User: The target is an L,D-TPase catalytic domain-containing protein from Bacillota, possibly just one domain of it: MKKHIVVNLKNMRLSYFEEDTFIKEYSIGIGKPPTPTPPGNYQVLEKLTFDSPAASEWDFGSRRLVLSSDKTCLHGSWNGPVEGYVSGGCVRMYNPDIEELFDKVEIGTAVSMVEG

My starting design is a 64-residue minibinder: MVETIRRIAGVDVVIRVRRVEDNDGDPVDVYEFAFEVNGSAVTVERRSRARARRFAERYIASRQ

The predicted pose of the binder on its target:
Amino acid sequence: MKKHIVVNLKNMRLSYFEEDTFIKEYSIGIGKPPTPTPPGNYQVLEKLTFDSPAASEWDFGSRRLVLSSDKTCLHGSWNGPVEGYVSGGCVRMYNPDIEELFDKVEIGTAVSMVEG
Amino acid sequence: MVETIRRIAGVDVVIRVRRVEDNDGDPVDVYEFAFEVNGSAVTVERRSRARARRFAERYIASRQ
């Protein structure tokens, strides 16, 4: 099954597609102006789960999707904030949202980050 | 389901392999390494067994 994600950096929405069919959309946070989330075409390289805040030094929330970029990824949050210009470049999602997305995507899922 | 347990950086790590389709419809293996750090569960999945092992090894060592 072909899967892809579109991250719209202008309206701060993440859209998930299966076989080019829209499935669901999520509210997100993105990089602050000094450290903007870079537009580009990426793919999921690693999928990580954390069952509590104690599992990692940084707040990645319950799930992290590592991308083919050294400047951005998708992850949750235990402590917020999530939405807005809030991160150092990664895309933040609410934990329930990234948990749902995580269960749908595979290693190699395409991720396009677009300016709108 | 096939799973193997290995001791990595002093921690028991459960290793699982599953076959999935990539976006071109070709079969590929995905390697899952599952372990505990500070009493909390962590999993990592990646297409390369060596890279997944290296991630787990570095991650465990960095948390000690």
């Amino acid at each position: 099954m072909k899967k892809h994600i579109v991250v719209n950096l202008k309206n701060m929405r993440l859209s998930y597609f299966e076989e080019d069919t829209f499935i669901k959309e999520y509210s997100i946070g993105i990089g602050k102006p000094p450290t903007p989330t870079p537009p580009g075409n990426y793919q999921v390289l690693e999928k990580l789960t954390f069952d509590s805040p104690a599992a990692s030094e940084w707040d990645f929330g319950s799930r992290r999707l590592v991308l083919s970029s050294d400047k951005t990824c998708l992850h949750g949050s235990w402590n917020g904030p999530v939405e807005g210009y809030v991160s150092g470049g990664c895309v933040r999602m609410y934990n329930p949202d990234i948990e749902e997305l995580f269960d749908k995507v595979e290693i190699g899922t395409a991720v396009s980050m677009v300016e709108g | 389901m096939v799973e193997t347990i290995r001791r990595i950086a002093g921690v028991d790590v459960v290793i699982r392999v599953r076959r999935v389709e990539d976006n071109d419809g070709d079969p590929v293996d995905v390697y899952e390494f599952a372990f505990e750090v500070n009493g909390s569960a962590v999993t990592v999945e990646r297409r390369s067994r060596a890279r997944a092992r290296r991630f787990a090894e570095r991650y465990i060592a960095s948390r000690q």

Where does it sit on the target?

Reply: The binder's fourth strand pairs with the backbone of target Lys47, Thr49 and Asp51. Binder Val42, Val44 and Phe55 cover a patch including target Leu48, Phe50 and Ala55. Other contacts reach the target's N-terminus and its loop at Glu106 and Ile107. All structures and outcomes here are computed rather than measured, and real binding may differ.

User: Imagine aspartate in place of the binder's Val30. How does affinity compare?

Reply: Predicted affinity is far lower. Val30 rests against target Ile107, and the variant has no reliable bound pose. A charged group probably suits this hydrophobic contact poorly. The starting design remains the template, meaning the best design so far.

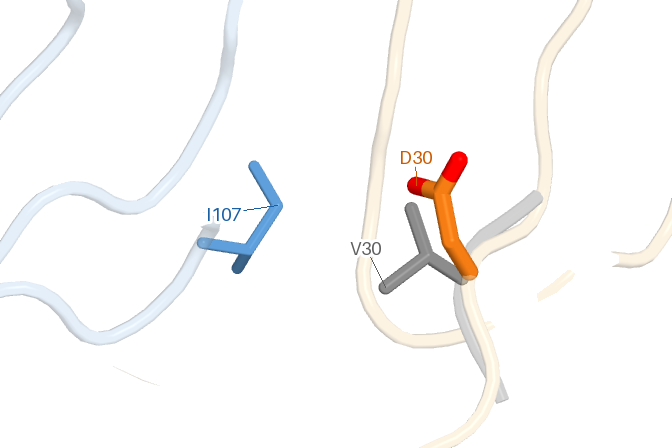
Aspartate (orange) in place of Val30 (gray), laid onto the template's pose, with target Ile107 in blue. Throughout, dashed lines are the polar contacts of just the one model drawn; only those that persist from model to model count as bonds in the text.

User: Is the variant with tyrosine in place of Asn23 a better binder?

Reply: No, it is predicted to be poorer. Asn23, in a binder loop, touches target Lys2 and hydrogen-bonds to the backbone of Lys3. Tyrosine keeps only the Lys2 contact, which suggests the amide's hydrogen bond matters. Binder Val44 also loses touch with target Glu46.

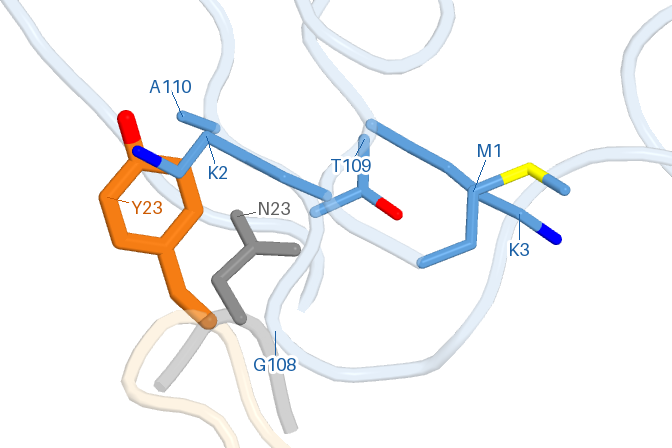
Tyrosine in place of Asn23, near target Lys2 and Lys3.

User: Does aspartate in place of Asn23 make binding more or less effective?

Reply: Far less effective, by prediction, and no dependable pose emerges. Aspartate has nearly asparagine's shape, but it is charged and its side chain cannot donate a hydrogen bond. Either difference could matter beside the backbone of target Lys3.

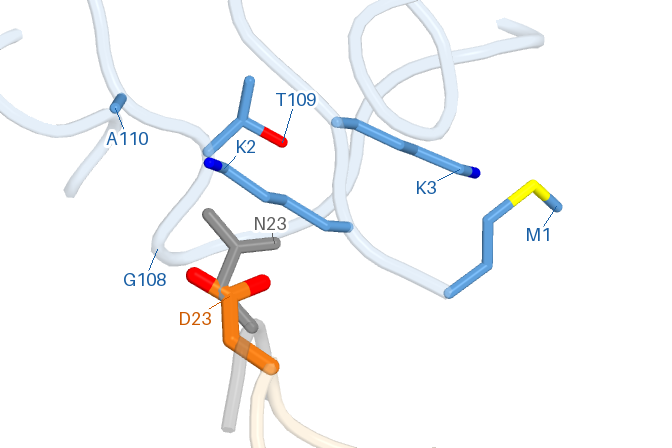
Aspartate in place of Asn23, near target Lys2 and Lys3.

User: How does affinity compare with methionine in place of Arg18?

Reply: Expected affinity is lower. Arg18, on the binder's second strand, forms a salt bridge with target Glu106, despite lying near the positive target Lys47. Methionine makes no lasting contact, so losing that bridge is a plausible cause. Binder Glu45 also loses its salt bridge to Lys47, and binder Asn23 its packing against target Lys2.

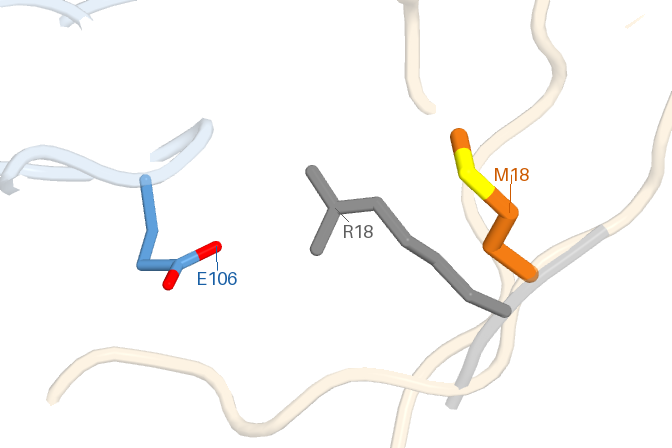
Methionine in place of Arg18, with target Glu106.

User: Does valine in place of Arg18 give a better binder?

Reply: No, a poorer one is predicted. Valine generally suits strands, but it cannot replace the charge pairing with target Glu106, and the bridge from binder Glu45 to target Lys47 disappears again.

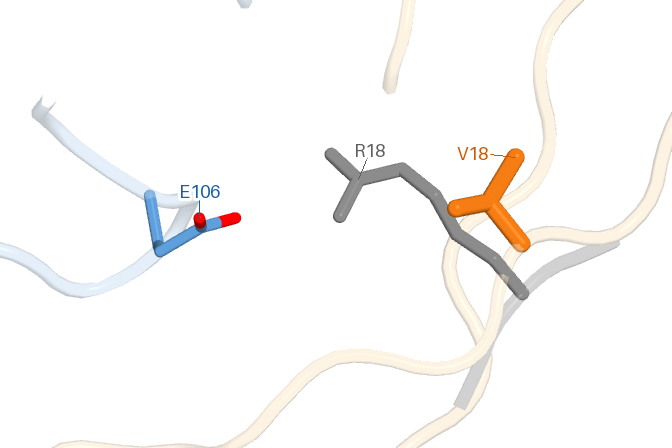
Valine in place of Arg18, with target Glu106.

User: Does alanine in place of Glu21 change how effectively the design binds?

Reply: Yes, modelled binding is less effective. Glu21, on the second strand, only grazes target Met1, and alanine has no persistent contact. So faint an interaction explains little of the loss.

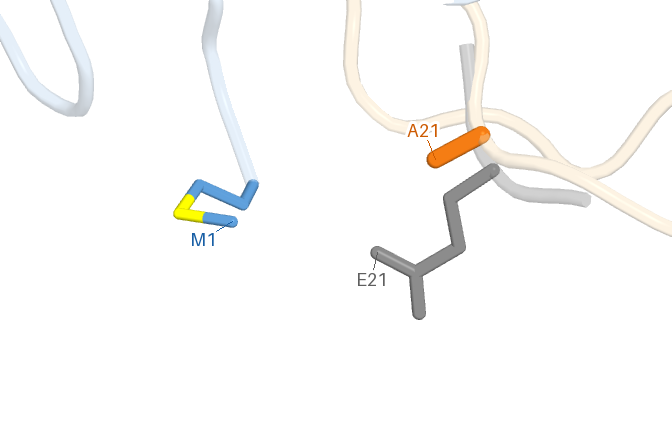
Alanine in place of Glu21, with target Met1.

User: Imagine glutamate in place of Arg18 together with tryptophan in place of Val44. What happens to affinity?

Reply: Computed affinity is much lower, and the variant cannot be placed with confidence. Glutamate could repel target Glu106, the arginine's former partner. Tryptophan could be too bulky where Val44, on the pairing strand, fits against target Glu46 and Leu48. Neither substitution can be blamed alone.

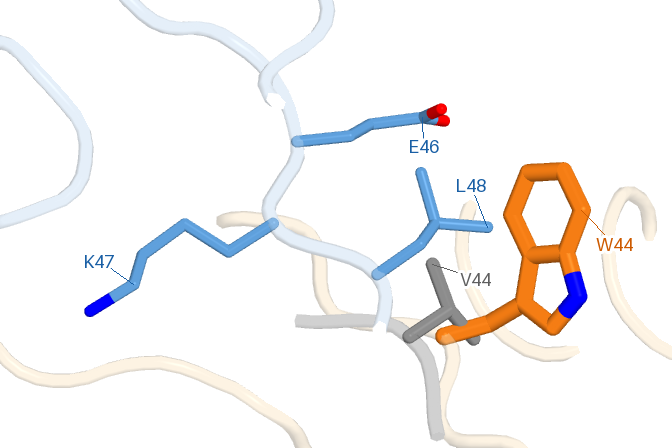
Tryptophan in place of Val44, laid onto the template's pose, with target Glu46, Lys47 and Leu48.

User: Is the version with alanine in place of Val42 a better binder?

Reply: No, it is predicted to be far poorer. From the pairing strand, Val42 nestles against target Phe50 and Ala55, whereas alanine merely brushes Thr49 and Phe50. Binder Tyr59 gains contact with Phe50, while binder Val44 loses target Glu46. A methyl group seems too small to cover this hydrophobic patch.

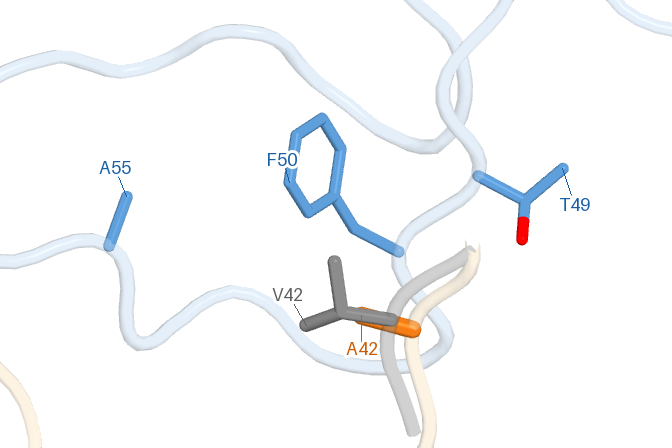
Alanine in place of Val42, with target Thr49, Phe50 and Ala55.

User: Is binding more or less effective with alanine in place of Val44?

Reply: It is expected to be much less effective, with no trustworthy pose. Trimming valine probably removes needed packing against target Glu46 and Leu48. The template is still the starting design.

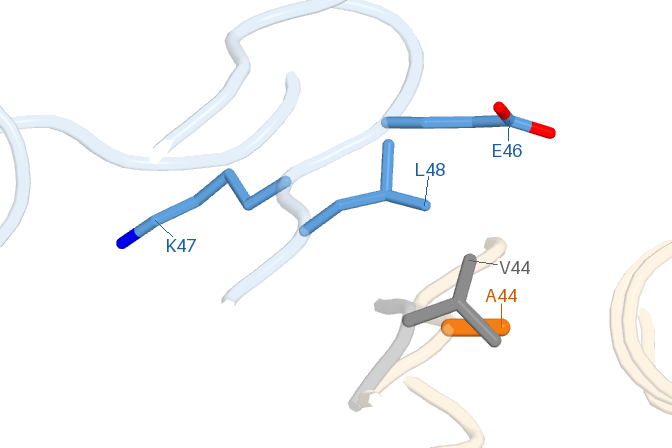
Alanine in place of Val44, laid onto the template's pose, with target Glu46, Lys47 and Leu48.

User: How does affinity compare with threonine in place of Asp22?

Reply: Predicted affinity is higher, and this variant becomes the template. The contacts do not explain why: neither residue at this second-strand position steadily touches the target. Binder Val44 even loses contact with target Glu46, and binder Arg47 its hydrogen bond to the backbone of target Ile107. Threonine's preference for strands may help the binder's own fold.

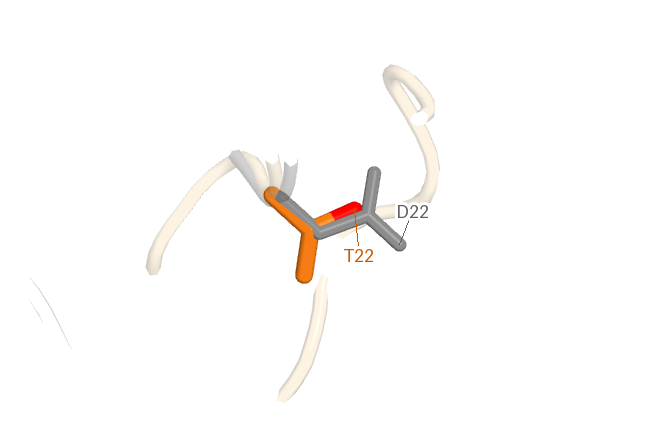
Threonine in place of Asp22, with no target residue close enough to draw.

User: Do glutamine in place of Glu21 and threonine in place of Asn23 together make a better binder?

Reply: No, the prediction is a far poorer one. Binder position 21 trades a glancing contact with target Met1 for one with Glu106. Thr23 only skims target Met1 and Lys2, without the hydrogen bond to Lys3, while binder Tyr59 gains contact with target Phe50. The loss fits the other Asn23 variants, though these two substitutions are not separated.

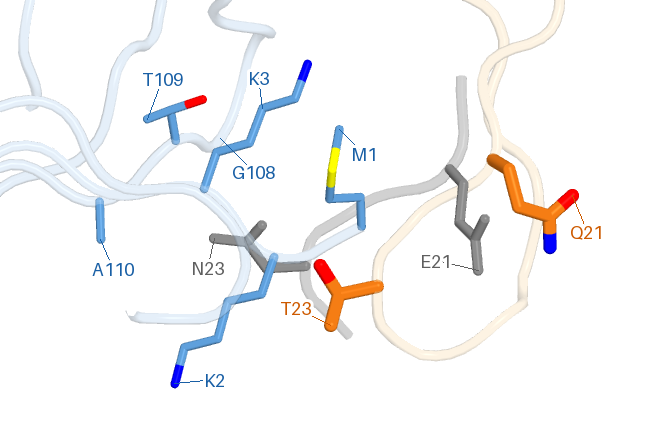
Threonine in place of Asn23 and glutamine in place of Glu21, with target Met1, Lys2 and Lys3.

User: Does proline in place of Glu21 alter how effectively it binds?

Reply: Yes, it is predicted to bind less effectively. The light touch on target Met1 goes, as with alanine. Proline may also disturb the strand, but that would not account for alanine, so glutamate itself may contribute something the contacts miss.

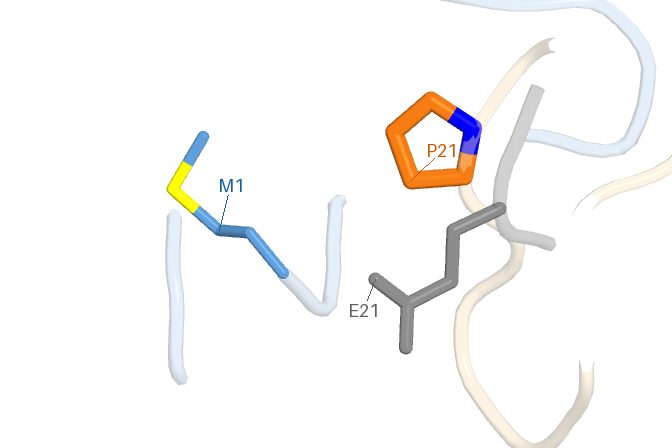
Proline in place of Glu21, with target Met1.

User: Imagine alanine in place of Glu45. Where does affinity stand?

Reply: Computed affinity is lower. In the current template, this pairing-strand glutamate lies against target Lys47, though near the like charge of target Glu106. Alanine keeps the backbone hydrogen bond to Lys47 but loses the packing. Binder Arg18 no longer sits near Lys47 or bridges to Glu106, and binder Val20 loses Glu106 too. A longer side chain seems to support this cluster.

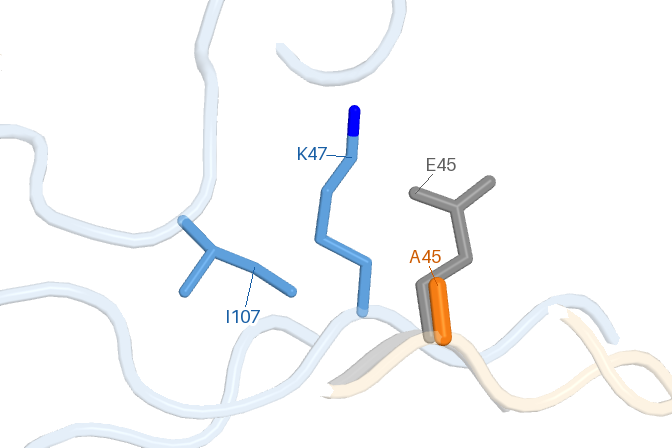
Alanine in place of Glu45, with target Lys47 and Ile107.

User: Is the variant with tyrosine in place of Val30 a better binder?

Reply: No, it is expected to be far poorer, and its placement is uncertain. The ring may be too large for valine's spot against target Ile107. Together with the aspartate result, this suggests a need for something compact and nonpolar.

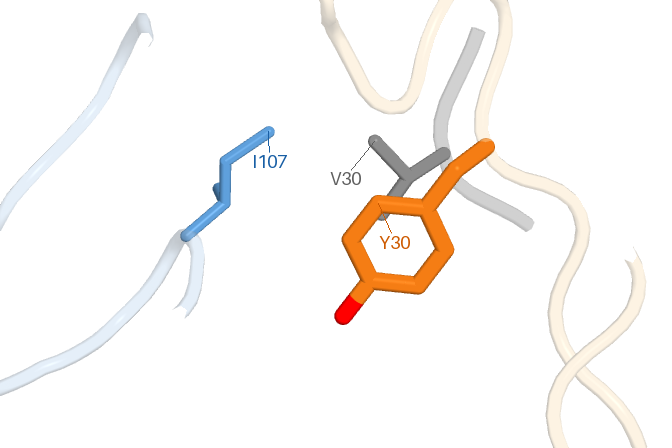
Tyrosine in place of Val30, with target Ile107.

User: Does leucine in place of Val37 make binding more or less effective?

Reply: Less effective, as modelled. Val37, on the third strand, just reaches target Ala54. Leucine holds no regular contact, although binder Tyr59 gains packing against target Ala55. These small shifts leave the loss unexplained.

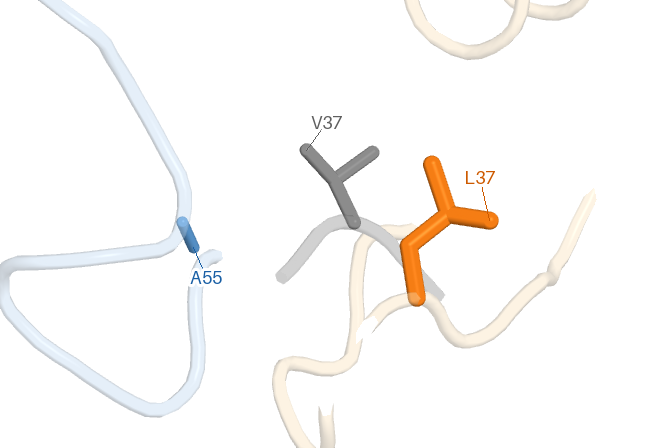
Leucine in place of Val37, with target Ala55.

User: How does affinity compare with histidine in place of Arg63?

Reply: Predicted affinity is higher. Arg63, on the binder's helix, hydrogen-bonds to the backbone of target Ala54 and lies against Ser56 and Glu57. Histidine keeps only Glu57. However, binder Asn38 now touches Ala54 and bonds to its backbone, and binder Val37 meets target Ala55. The shorter side chain may let these residues settle in. His63 joins Thr22 in the template.

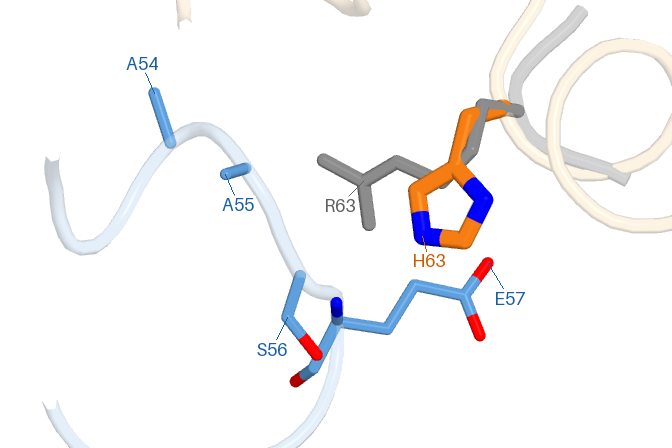
Histidine in place of Arg63, with target Ala54, Ala55, Ser56 and Glu57.

User: Is it a better binder with glycine in place of Ala41 and tyrosine in place of Glu45?

Reply: Yes, it is predicted to be better, and both enter the template. On the pairing strand, Gly41 keeps the backbone hydrogen bond to target Asp51 but gives up alanine's packing there. Tyr45 retains both bond and packing with target Lys47 and also reaches target Phe102. Binder Val44 regains target Glu46, while binder Thr43 loses a side-chain hydrogen bond to target Thr49. The aromatic contact may help, but neither substitution is isolated.

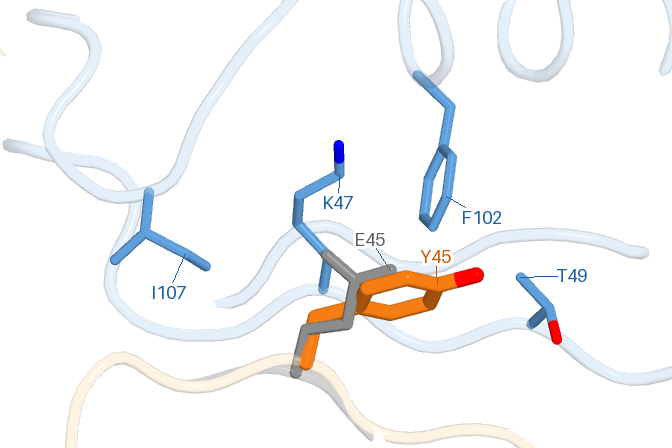
Tyrosine in place of Glu45, with target Lys47, Thr49, Phe102 and Ile107.

User: Do serine in place of Asn23 and glutamate in place of Arg47 change how effectively it binds?

Reply: Yes, computed binding is less effective, so the template stays. Serine makes only faint contacts around target Lys2 and Thr109, losing the hydrogen bond to Lys3. In its binder loop, Glu47 leans on target Ile107 as arginine does, while binder Val20 loses target Glu106. The missing hydrogen bond is a plausible cause, but the charge reversal could also contribute.

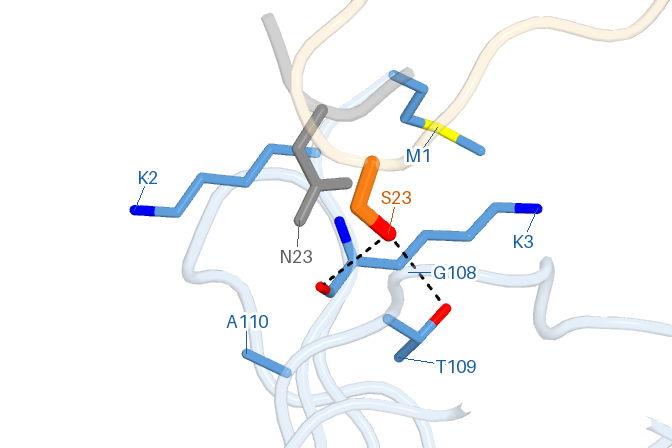
Serine in place of Asn23, with target Lys2, Lys3 and Thr109.

User: Which design is best overall?

Reply: The one carrying Thr22, Gly41, Tyr45 and His63, which is predicted to bind far better than the start, with a confidently modelled interface: MVETIRRIAGVDVVIRVRRVETNDGDPVDVYEFAFEVNGSGVTVYRRSRARARRFAERYIASHQ

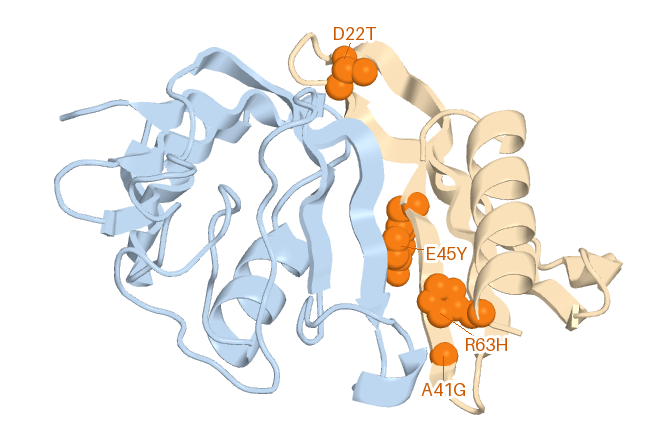
The final complex, with the target pale blue, the binder pale orange and the side chains that differ from the start as orange spheres.

User: What does this target want from a binder?

Reply: The predictions favor a strand whose positions 41, 43 and 45 pair with the backbone of target Asp51, Thr49 and Lys47. They favor compact hydrophobic side chains at binder positions 42, 44 and 30, with valines against target Phe50, Leu48 and Ile107 respectively. Position 45 appears to need enough length to lie along target Lys47, and tyrosine, favored together with Gly41, also reaches target Phe102.

Around that core, they favor binder Asn23 bonding to the backbone of target Lys3 and binder Arg18 pairing with target Glu106. Binder Glu21, Thr22, Val37 and His63 are preferred for less clear reasons. In the binder, they argue against alanine at 42, 44 or 45, negative charge or a large ring at 30, nonpolar residues at 18, and giving up the amide at 23.